# Shaping a nanobody against a Pasteurellaceae HTH-like protein

The target is an HTH-like domain-containing protein from Pasteurellaceae, possibly just one domain of it: MDNELFKEMKEAIDIASQKHSKKTEVHYQILKNAQKLEGISSEDFCKRLGLSKGYNIEFKNMMRLAKRIENQL

The starting binder is a 120-residue nanobody: QVQLQESGGGLVQPGGSLRLSCAASGLLYFITKMSWYRQAPGKERELVATTGSVSGDTQYADSVKGRFTISRDNAKNTVSLQMNSLKPEDTAVYYCNLKVLEDGKIYEYWGQGTQVTVSS

Predicted complex (target, then binder):
């Protein structure tokens, strides 16, 4: 588990939250870091970032999207 | 602008090894597929190995399975091809290839190629 990765992600999400862009930033961070997030449960992702349970589905959907895009290539 | 730089080609005896490397610069996309292709004189360019940035899954041409290994460093946007047990049939120009999805379209980028020659 990469603690420095999650620290950087949390900082970016907190900044975006101040600008009313939280959900979009969460999506961006998942796509940006998809390979390092492979194998991490949505529950662990949310706990590490202090995100509400509603983001479990957001994590799952964005990881599926990343794989779908990769498969088109 | 995305640019690909190959290195590591050369002349080697049958049974020898080489390691090819390809570094991508100017890359703004997180989800990519990077591949090695090769083209021997008088033949069509063929896929050798491919890997994705998300799953890390690899695919190989049947002719190189068990001898070649593709690996990827996403932090450096570099892909490598370890080539073991080389045969004269592996003689070709090897090209790095990168695919990305942008605005609903697949964009493809190619390196300049690096020569691999397997000869006694």
């Amino acid at each position: 588990m990469d603690n420095e990765l999650f620290k950087e992600m949390k900082e970016a999400i907190d900044i975006a939250s101040q600008k009313h862009s939280k959900k979009t930033e969460v999506h961006y961070q998942i796509l940006k870091n998809a390979q390092k997030l492979e194998g991490i449960s949505s529950e662990d992702f949310c706990k590490r970032l202090g995100l509400s349970k509603g983001y479990n589905i957001e994590f799952k959907n964005m990881m599926r999207l990343a794989k779908r895009i990769e498969n088109q290539l | 602008q995305v640019q690909l730089q190959e290195s590591g080609g050369g002349l080697v005896q049958p049974g020898g090894s080489l390691r090819l490397s390809c570094a991508a610069s100017g890359l703004l996309y997180f989800i990519t597929k990077m591949s090695w292709y090769r083209q021997a004189p008088g033949k069509e360019r063929e896929l050798v190995a491919t890997t994705g940035s998300v799953s890390g899954d690899t695919q190989y041409a049947d002719s190189v399975k068990g001898r070649f290994t593709i690996s990827r460093d996403n932090a450096k946007n570099t892909v490598s091809l370890q080539m073991n047990s080389l045969k004269p049939e592996d003689t070709a120009v090897y090209y790095c290839n990168l695919k990305v999805l942008e605005d609903g379209k697949i964009y493809e980028y190619w390196g300049q190629g690096t020569q691999v020659t397997v000869s006694s």

Numbering runs sequentially along each chain, not by an antibody scheme. Residues belong to the nanobody unless labelled as the target's. All structures and outcomes here are computed, not measured, and real binding may differ.

The site spans two mostly helical stretches of the target, around positions 31–38 and 63–73. In the starting CDR1 loop, F30 rests against target Y28, L31 and K32, and I31 against target A66, I69 and E70. In CDR2, S53, V54 and S55 hydrogen-bond to target E70 through their backbone. K33, K99 and I106 gather around target L73.

Each trial mutates the incumbent, the best design so far.

## Trial 1

F30→Y + V100→Q scores level with the starting design, which remains the incumbent. Tyrosine keeps the contact with target K32 but gives up target Y28 and L31, suggesting that this aromatic packing is dispensable. Position 100 only grazes target L73 either way.

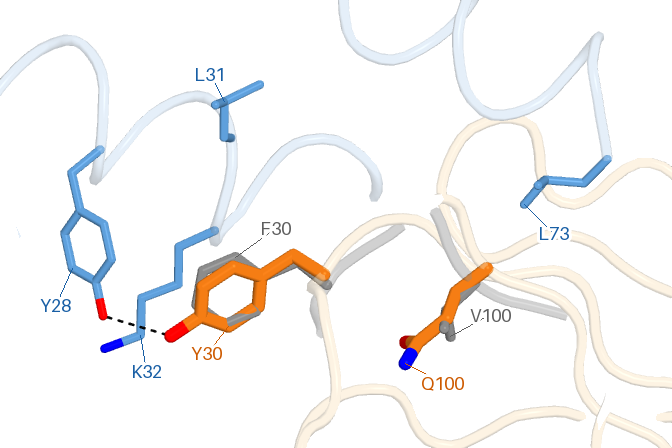
F30→Y + V100→Q near target Y28, L31, K32 and L73, with old side chains gray, new ones orange and target residues blue. Only one of the repeated predictions is pictured each time, with dashes for its possible hydrogen bonds; a bond that most other predictions lack is treated as absent in the text.

## Trial 2

F30→S + S55→T brings a predicted gain and becomes the incumbent. Serine trades the ring's packing for hydrogen bonds to the backbone of target L31, K32 and A34, which a small hydroxyl can approach closely. Threonine keeps the bonds to target E70 and adds packing against target K67. Together these apparently outweigh some lost V54 packing and the broken bond from N74 to target Q35.

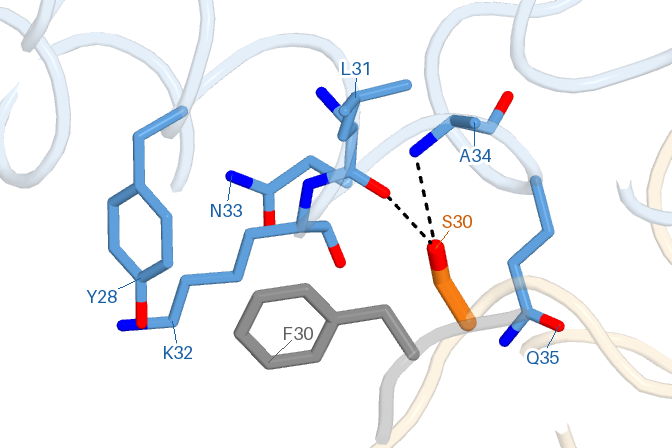
F30→S beside target Y28 and L31 through Q35.

## Trial 3

With G52→I + T55→S + I106→L, computed binding drops sharply. No reliable pose emerges, so the new contacts are unknown. G52 scarcely reaches target E70 in the incumbent, but a branched side chain there might distort the loop that binds it.

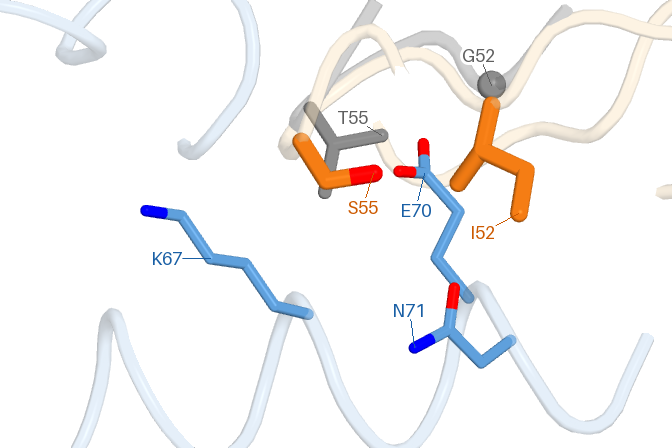
T55→S + G52→I near target K67, E70 and N71.

## Trial 4

S30→P + I31→M + I106→V scores far below the incumbent. Proline lies against target Y28, L31 and K32 without serine's hydrogen bonds, a plausible cost. Methionine and valine keep their predecessors' partners, although K99 slips off target L73.

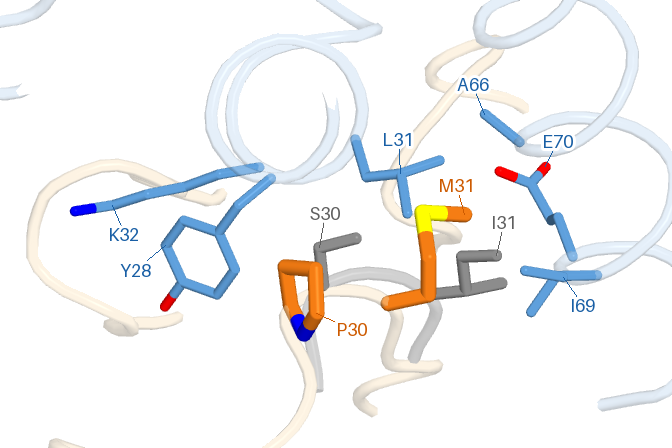
I31→M + S30→P near target L31, K32, I69 and E70, with the old binder laid onto the new pose.

## Trial 5

I31→S + S53→H gives a large predicted loss. The complex is too uncertain to read. Serine probably cannot replace isoleucine's packing on target A66, I69 and E70, and histidine may crowd CDR2.

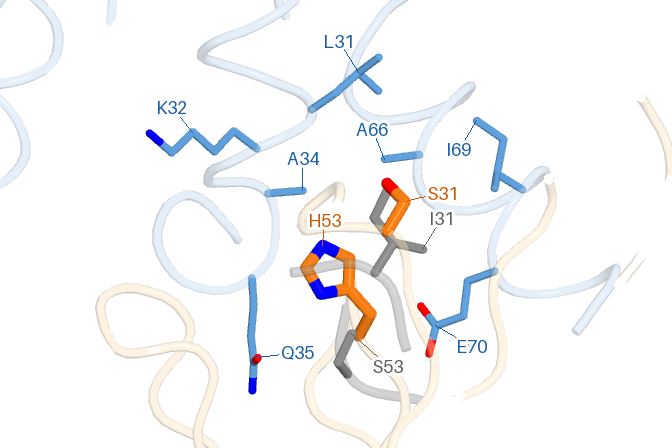
I31→S + S53→H near target Q35, A66, I69 and E70.

## Trial 6

S30→R + V54→N underperforms in silico. Arginine merely brushes target K32 and Q35, while asparagine loses valine's hold on target A34, K67 and E70. The unchanged T55 also loses its bonds to target E70. New contacts from Y29 and T32 apparently cannot compensate.

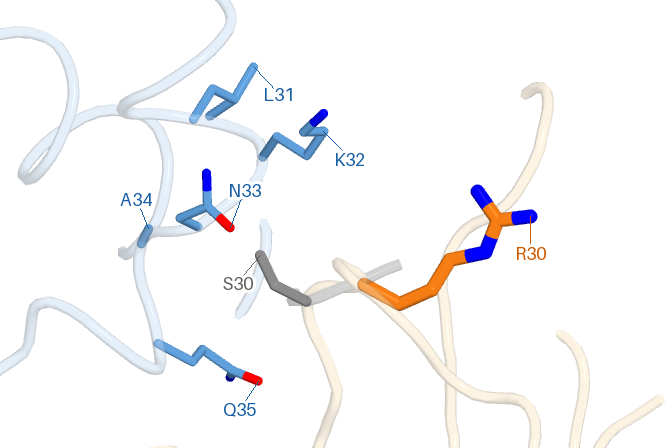
S30→R beside target L31 through Q35.

## Trial 7

V54→T + K99→V sends computed binding far down. There is no trustworthy pose to inspect. Threonine puts a hydroxyl where valine meets target A34 and K67, and the shorter residue at 99 may not reach target L73, but either explanation is conjecture.

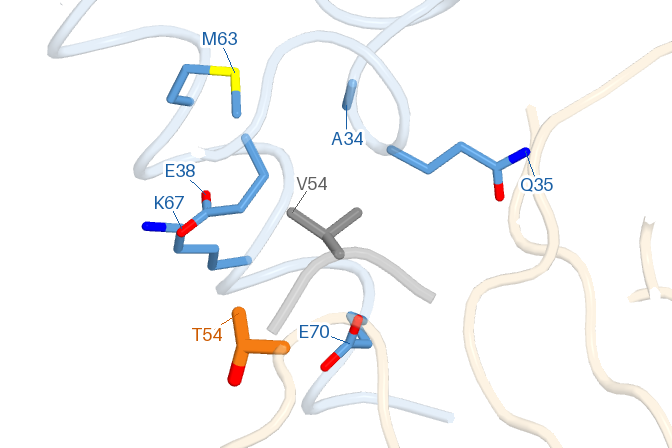
V54→T near target A34, K67 and E70, with the variant laid onto the earlier pose.

## Trial 8

S30→F + T32→S + L101→Y scores below the incumbent. Phenylalanine returns to its original packing at the expense of serine's hydrogen bonds. That is the likeliest cause, since position 32 stays peripheral and position 101 still meets target I69.

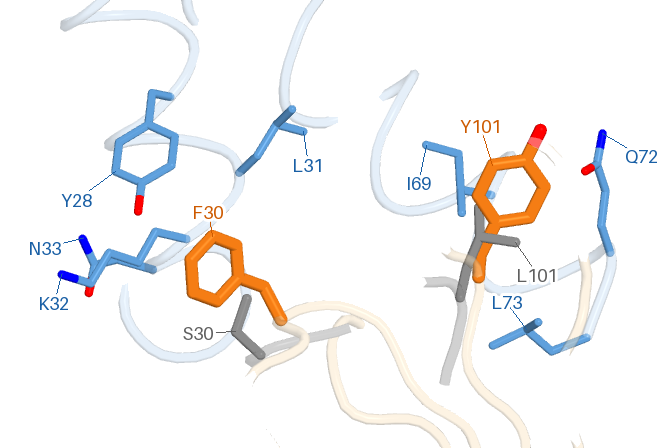
S30→F + L101→Y near target Y28, L31, K32 and I69.

## Trial 9

For S30→Y + K99→M, the result is a predicted loss. Methionine preserves the contact with target L73, but tyrosine only leans on target K32. Again, a ring seems a poor substitute for bonds to the target backbone.

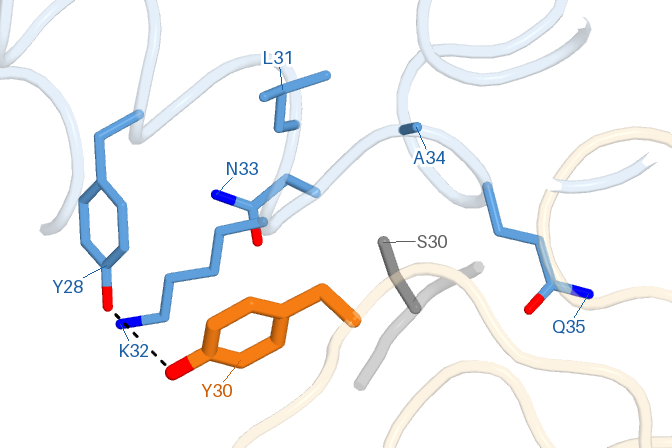
S30→Y beside target Y28 and L31 through Q35.

## Trial 10

I31→T + T32→V underperforms heavily in silico. The smaller, more polar threonine retains target I69 and E70 but loses target A66, hinting that position 31 needs hydrophobic bulk. Valine at 32 makes no new contact, though it could affect loop shape.

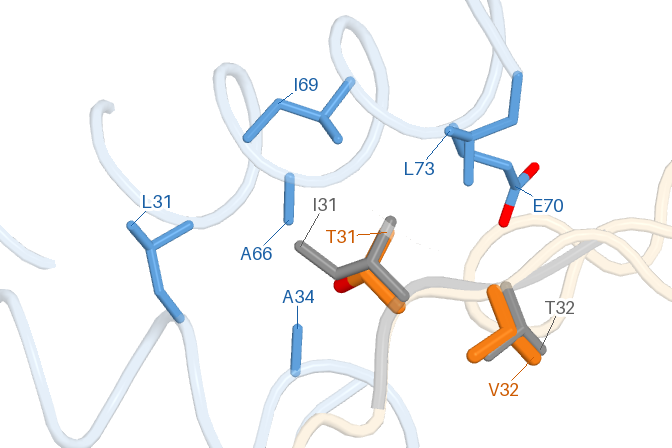
I31→T + T32→V near target A66, I69, E70 and L73.

## Trial 11

Y29→S + K99→R + V100→Q scores above the incumbent, and all three mutations carry forward. Arginine lies against target L73 as lysine does, while positions 29 and 100 make little or no contact. Elsewhere, K33 gains a hydrogen bond to the backbone of target L73, which may help. S30 loses its bond to target L31 and now bonds to target K32, A34 and Q35.

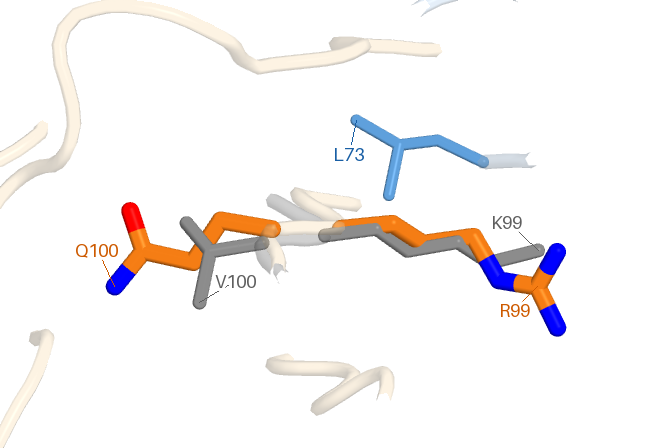
K99→R + V100→Q beside target L73.

## Trial 12

S30→F + T55→S produces a steep predicted loss. Reversing trial 2 leaves no dependable pose, which supports the value of the S30 and T55 pair without separating their contributions.

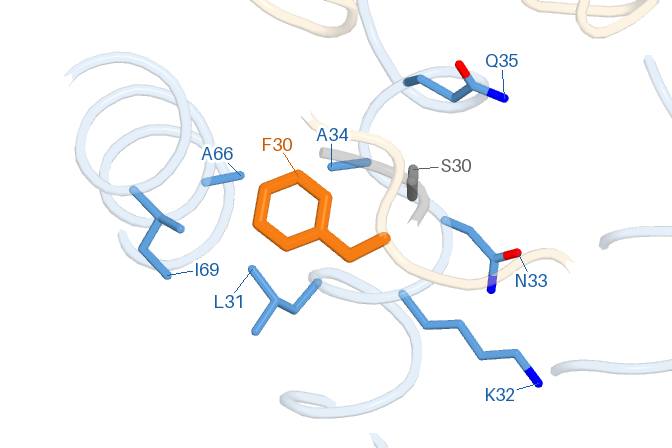
S30→F near target L31 through Q35.

## Trial 13

Under I31→L + T55→N + R99→Y, computed binding falls a long way. These positions touch target A66, K67, I69, E70 and L73 in the incumbent. The variant's placement is uncertain, so contacts cannot identify the cause.

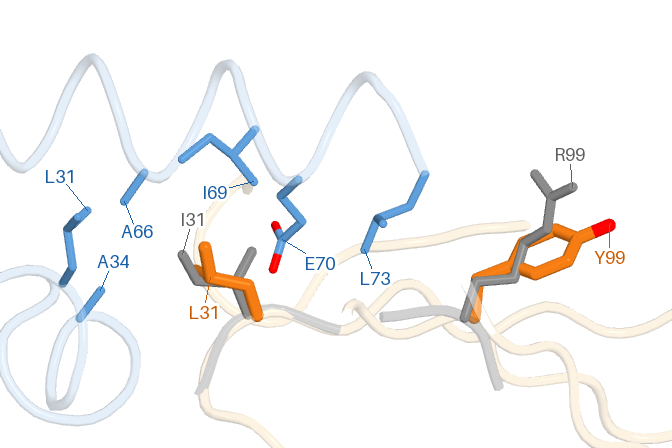
I31→L + R99→Y near target A66, I69, E70 and L73.

## Trial 14

S30→A + T55→K + I106→S scores far below the incumbent. Alanine is small but forms none of serine's hydrogen bonds. Lysine bonds to target N71 in place of threonine's side-chain bond to target E70, and serine at 106 hardly reaches target L73. Any of these could contribute.

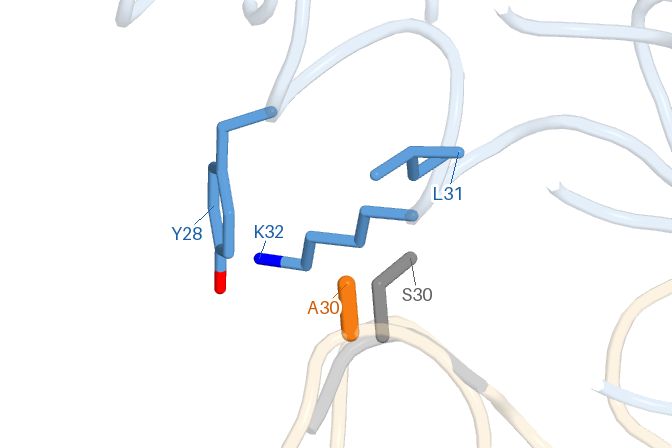
S30→A near target Y28, L31 and K32, with the old binder laid onto the new pose.

## Trial 15

S30→V + I31→M + T55→Y + R99→L markedly underperforms in silico. Methionine and leucine keep the existing partners, and tyrosine spreads onto target E38 and A66. However, positions 30 and 55 both lose side-chain hydrogen bonds, which broader packing seemingly cannot replace.

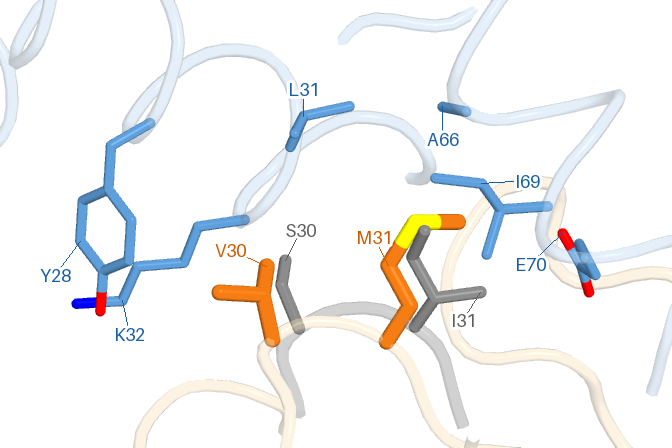
I31→M + S30→V near target L31, K32, A66 and I69, with the old binder laid onto the new pose.

## Trial 16

S30→F + V54→I + T55→G + E102→Y yields a large predicted loss. Isoleucine touches more of the target than valine, and position 102 makes no steady contact. The likelier costs are glycine, which nearly lets go of target E70, and the missing S30 hydrogen bonds.

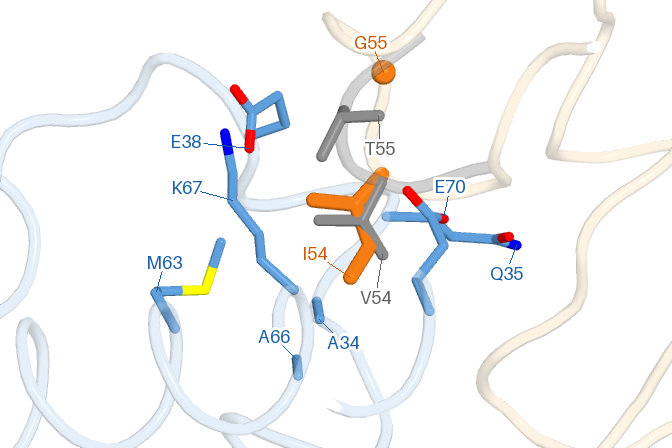
V54→I + T55→G near target A34, E38, K67 and E70.

## Trial 17

With I31→V + S53→A + L101→N + I106→L, computed binding plunges. Polar asparagine loses leucine's packing on target I69, and K33 loses a bond to the backbone of target E70. The other three mutated positions keep their partners, so contacts explain the size of the drop poorly.

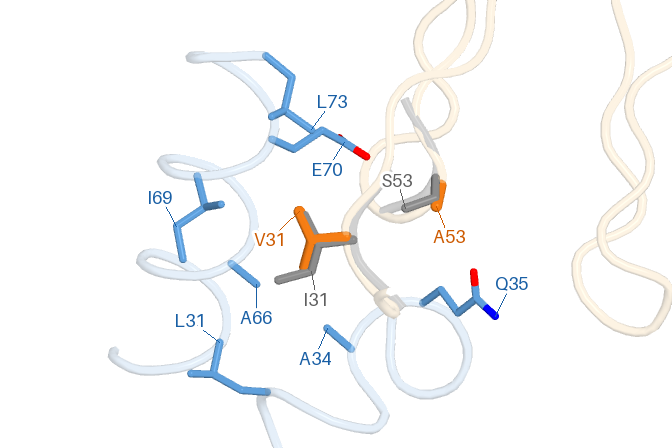
I31→V + S53→A near target Q35, A66, I69 and E70.

## Trial 18

L28→I + T32→N + L101→F + E102→R outperforms the incumbent in silico and replaces it. Phenylalanine may offer target I69 a broader hydrophobic surface than leucine. The other three make little or no contact, though indirect effects are possible. K33 swaps its bond to target E70 for packing, so that bond appears dispensable.

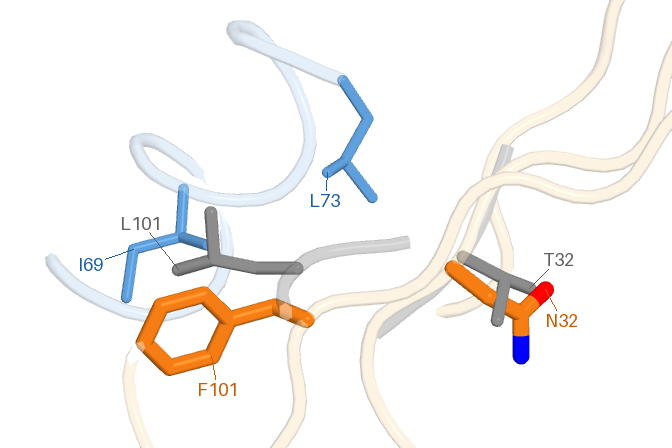
L101→F + T32→N near target I69 and L73.

## Trial 19

N32→D + R99→S scores below the incumbent. Serine gives up most of arginine's contact with target L73. Aspartate remains peripheral but puts a negative charge near target E70, which may repel it.

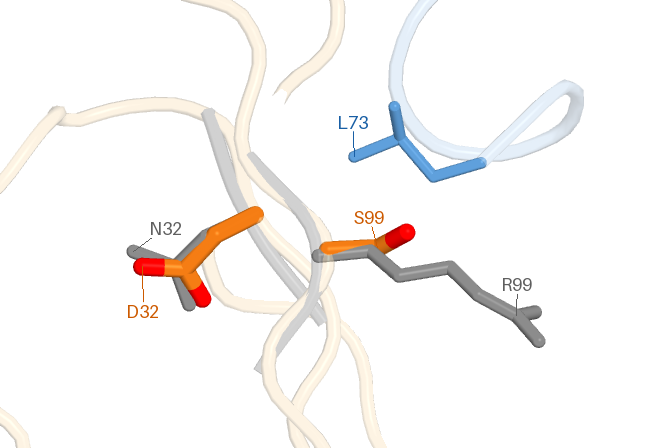
N32→D + R99→S beside target L73.

## The final design

The best design comes from trial 18 and scores far above the start, with moderate confidence in its predicted interface. It carries L28→I + Y29→S + F30→S + T32→N + S55→T + K99→R + V100→Q + L101→F + E102→R.

Its sequence is: QVQLQESGGGLVQPGGSLRLSCAASGLISSINKMSWYRQAPGKERELVATTGSVTGDTQYADSVKGRFTISRDNAKNTVSLQMNSLKPEDTAVYYCNLRQFRDGKIYEYWGQGTQVTVSS

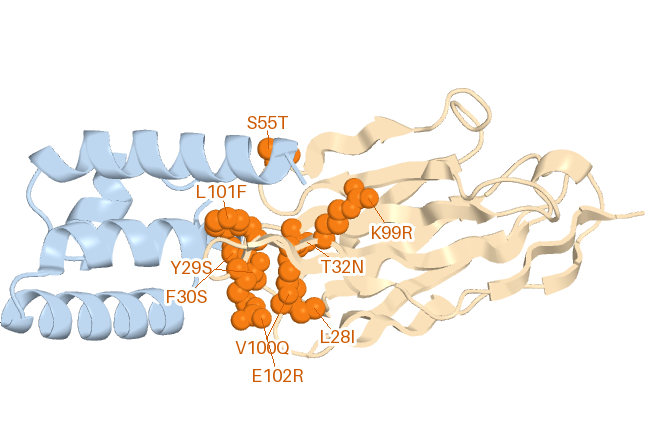
The final complex, with the target pale blue, the binder pale orange and side chains that differ from the start as orange spheres.

## What this target wants

Every trial changes several residues, so preferences at single positions are inferences. The predictions favor two polar anchors. One is a small hydroxyl at position 30, where serine ends up bonding to the backbone of target A34 and Q35. The other is CDR2, whose backbone at 53–55 holds target E70, helped by the T55 hydroxyl and by V54 resting on target A34 and K67.

Around these anchors, the predictions favor hydrophobic packing: isoleucine at 31 against target A66 and I69, and phenylalanine at 101 against target I69. Target L73 is covered by I106 and the long side chains of K33 and R99.

Changes to avoid include trading the hydroxyls at 30 and 55 for bulk and putting short polar residues at 99, 101 or 106. Every combination that replaces S30, I31, V54 or T55 brings a predicted loss, even when the new side chain touches more of the target.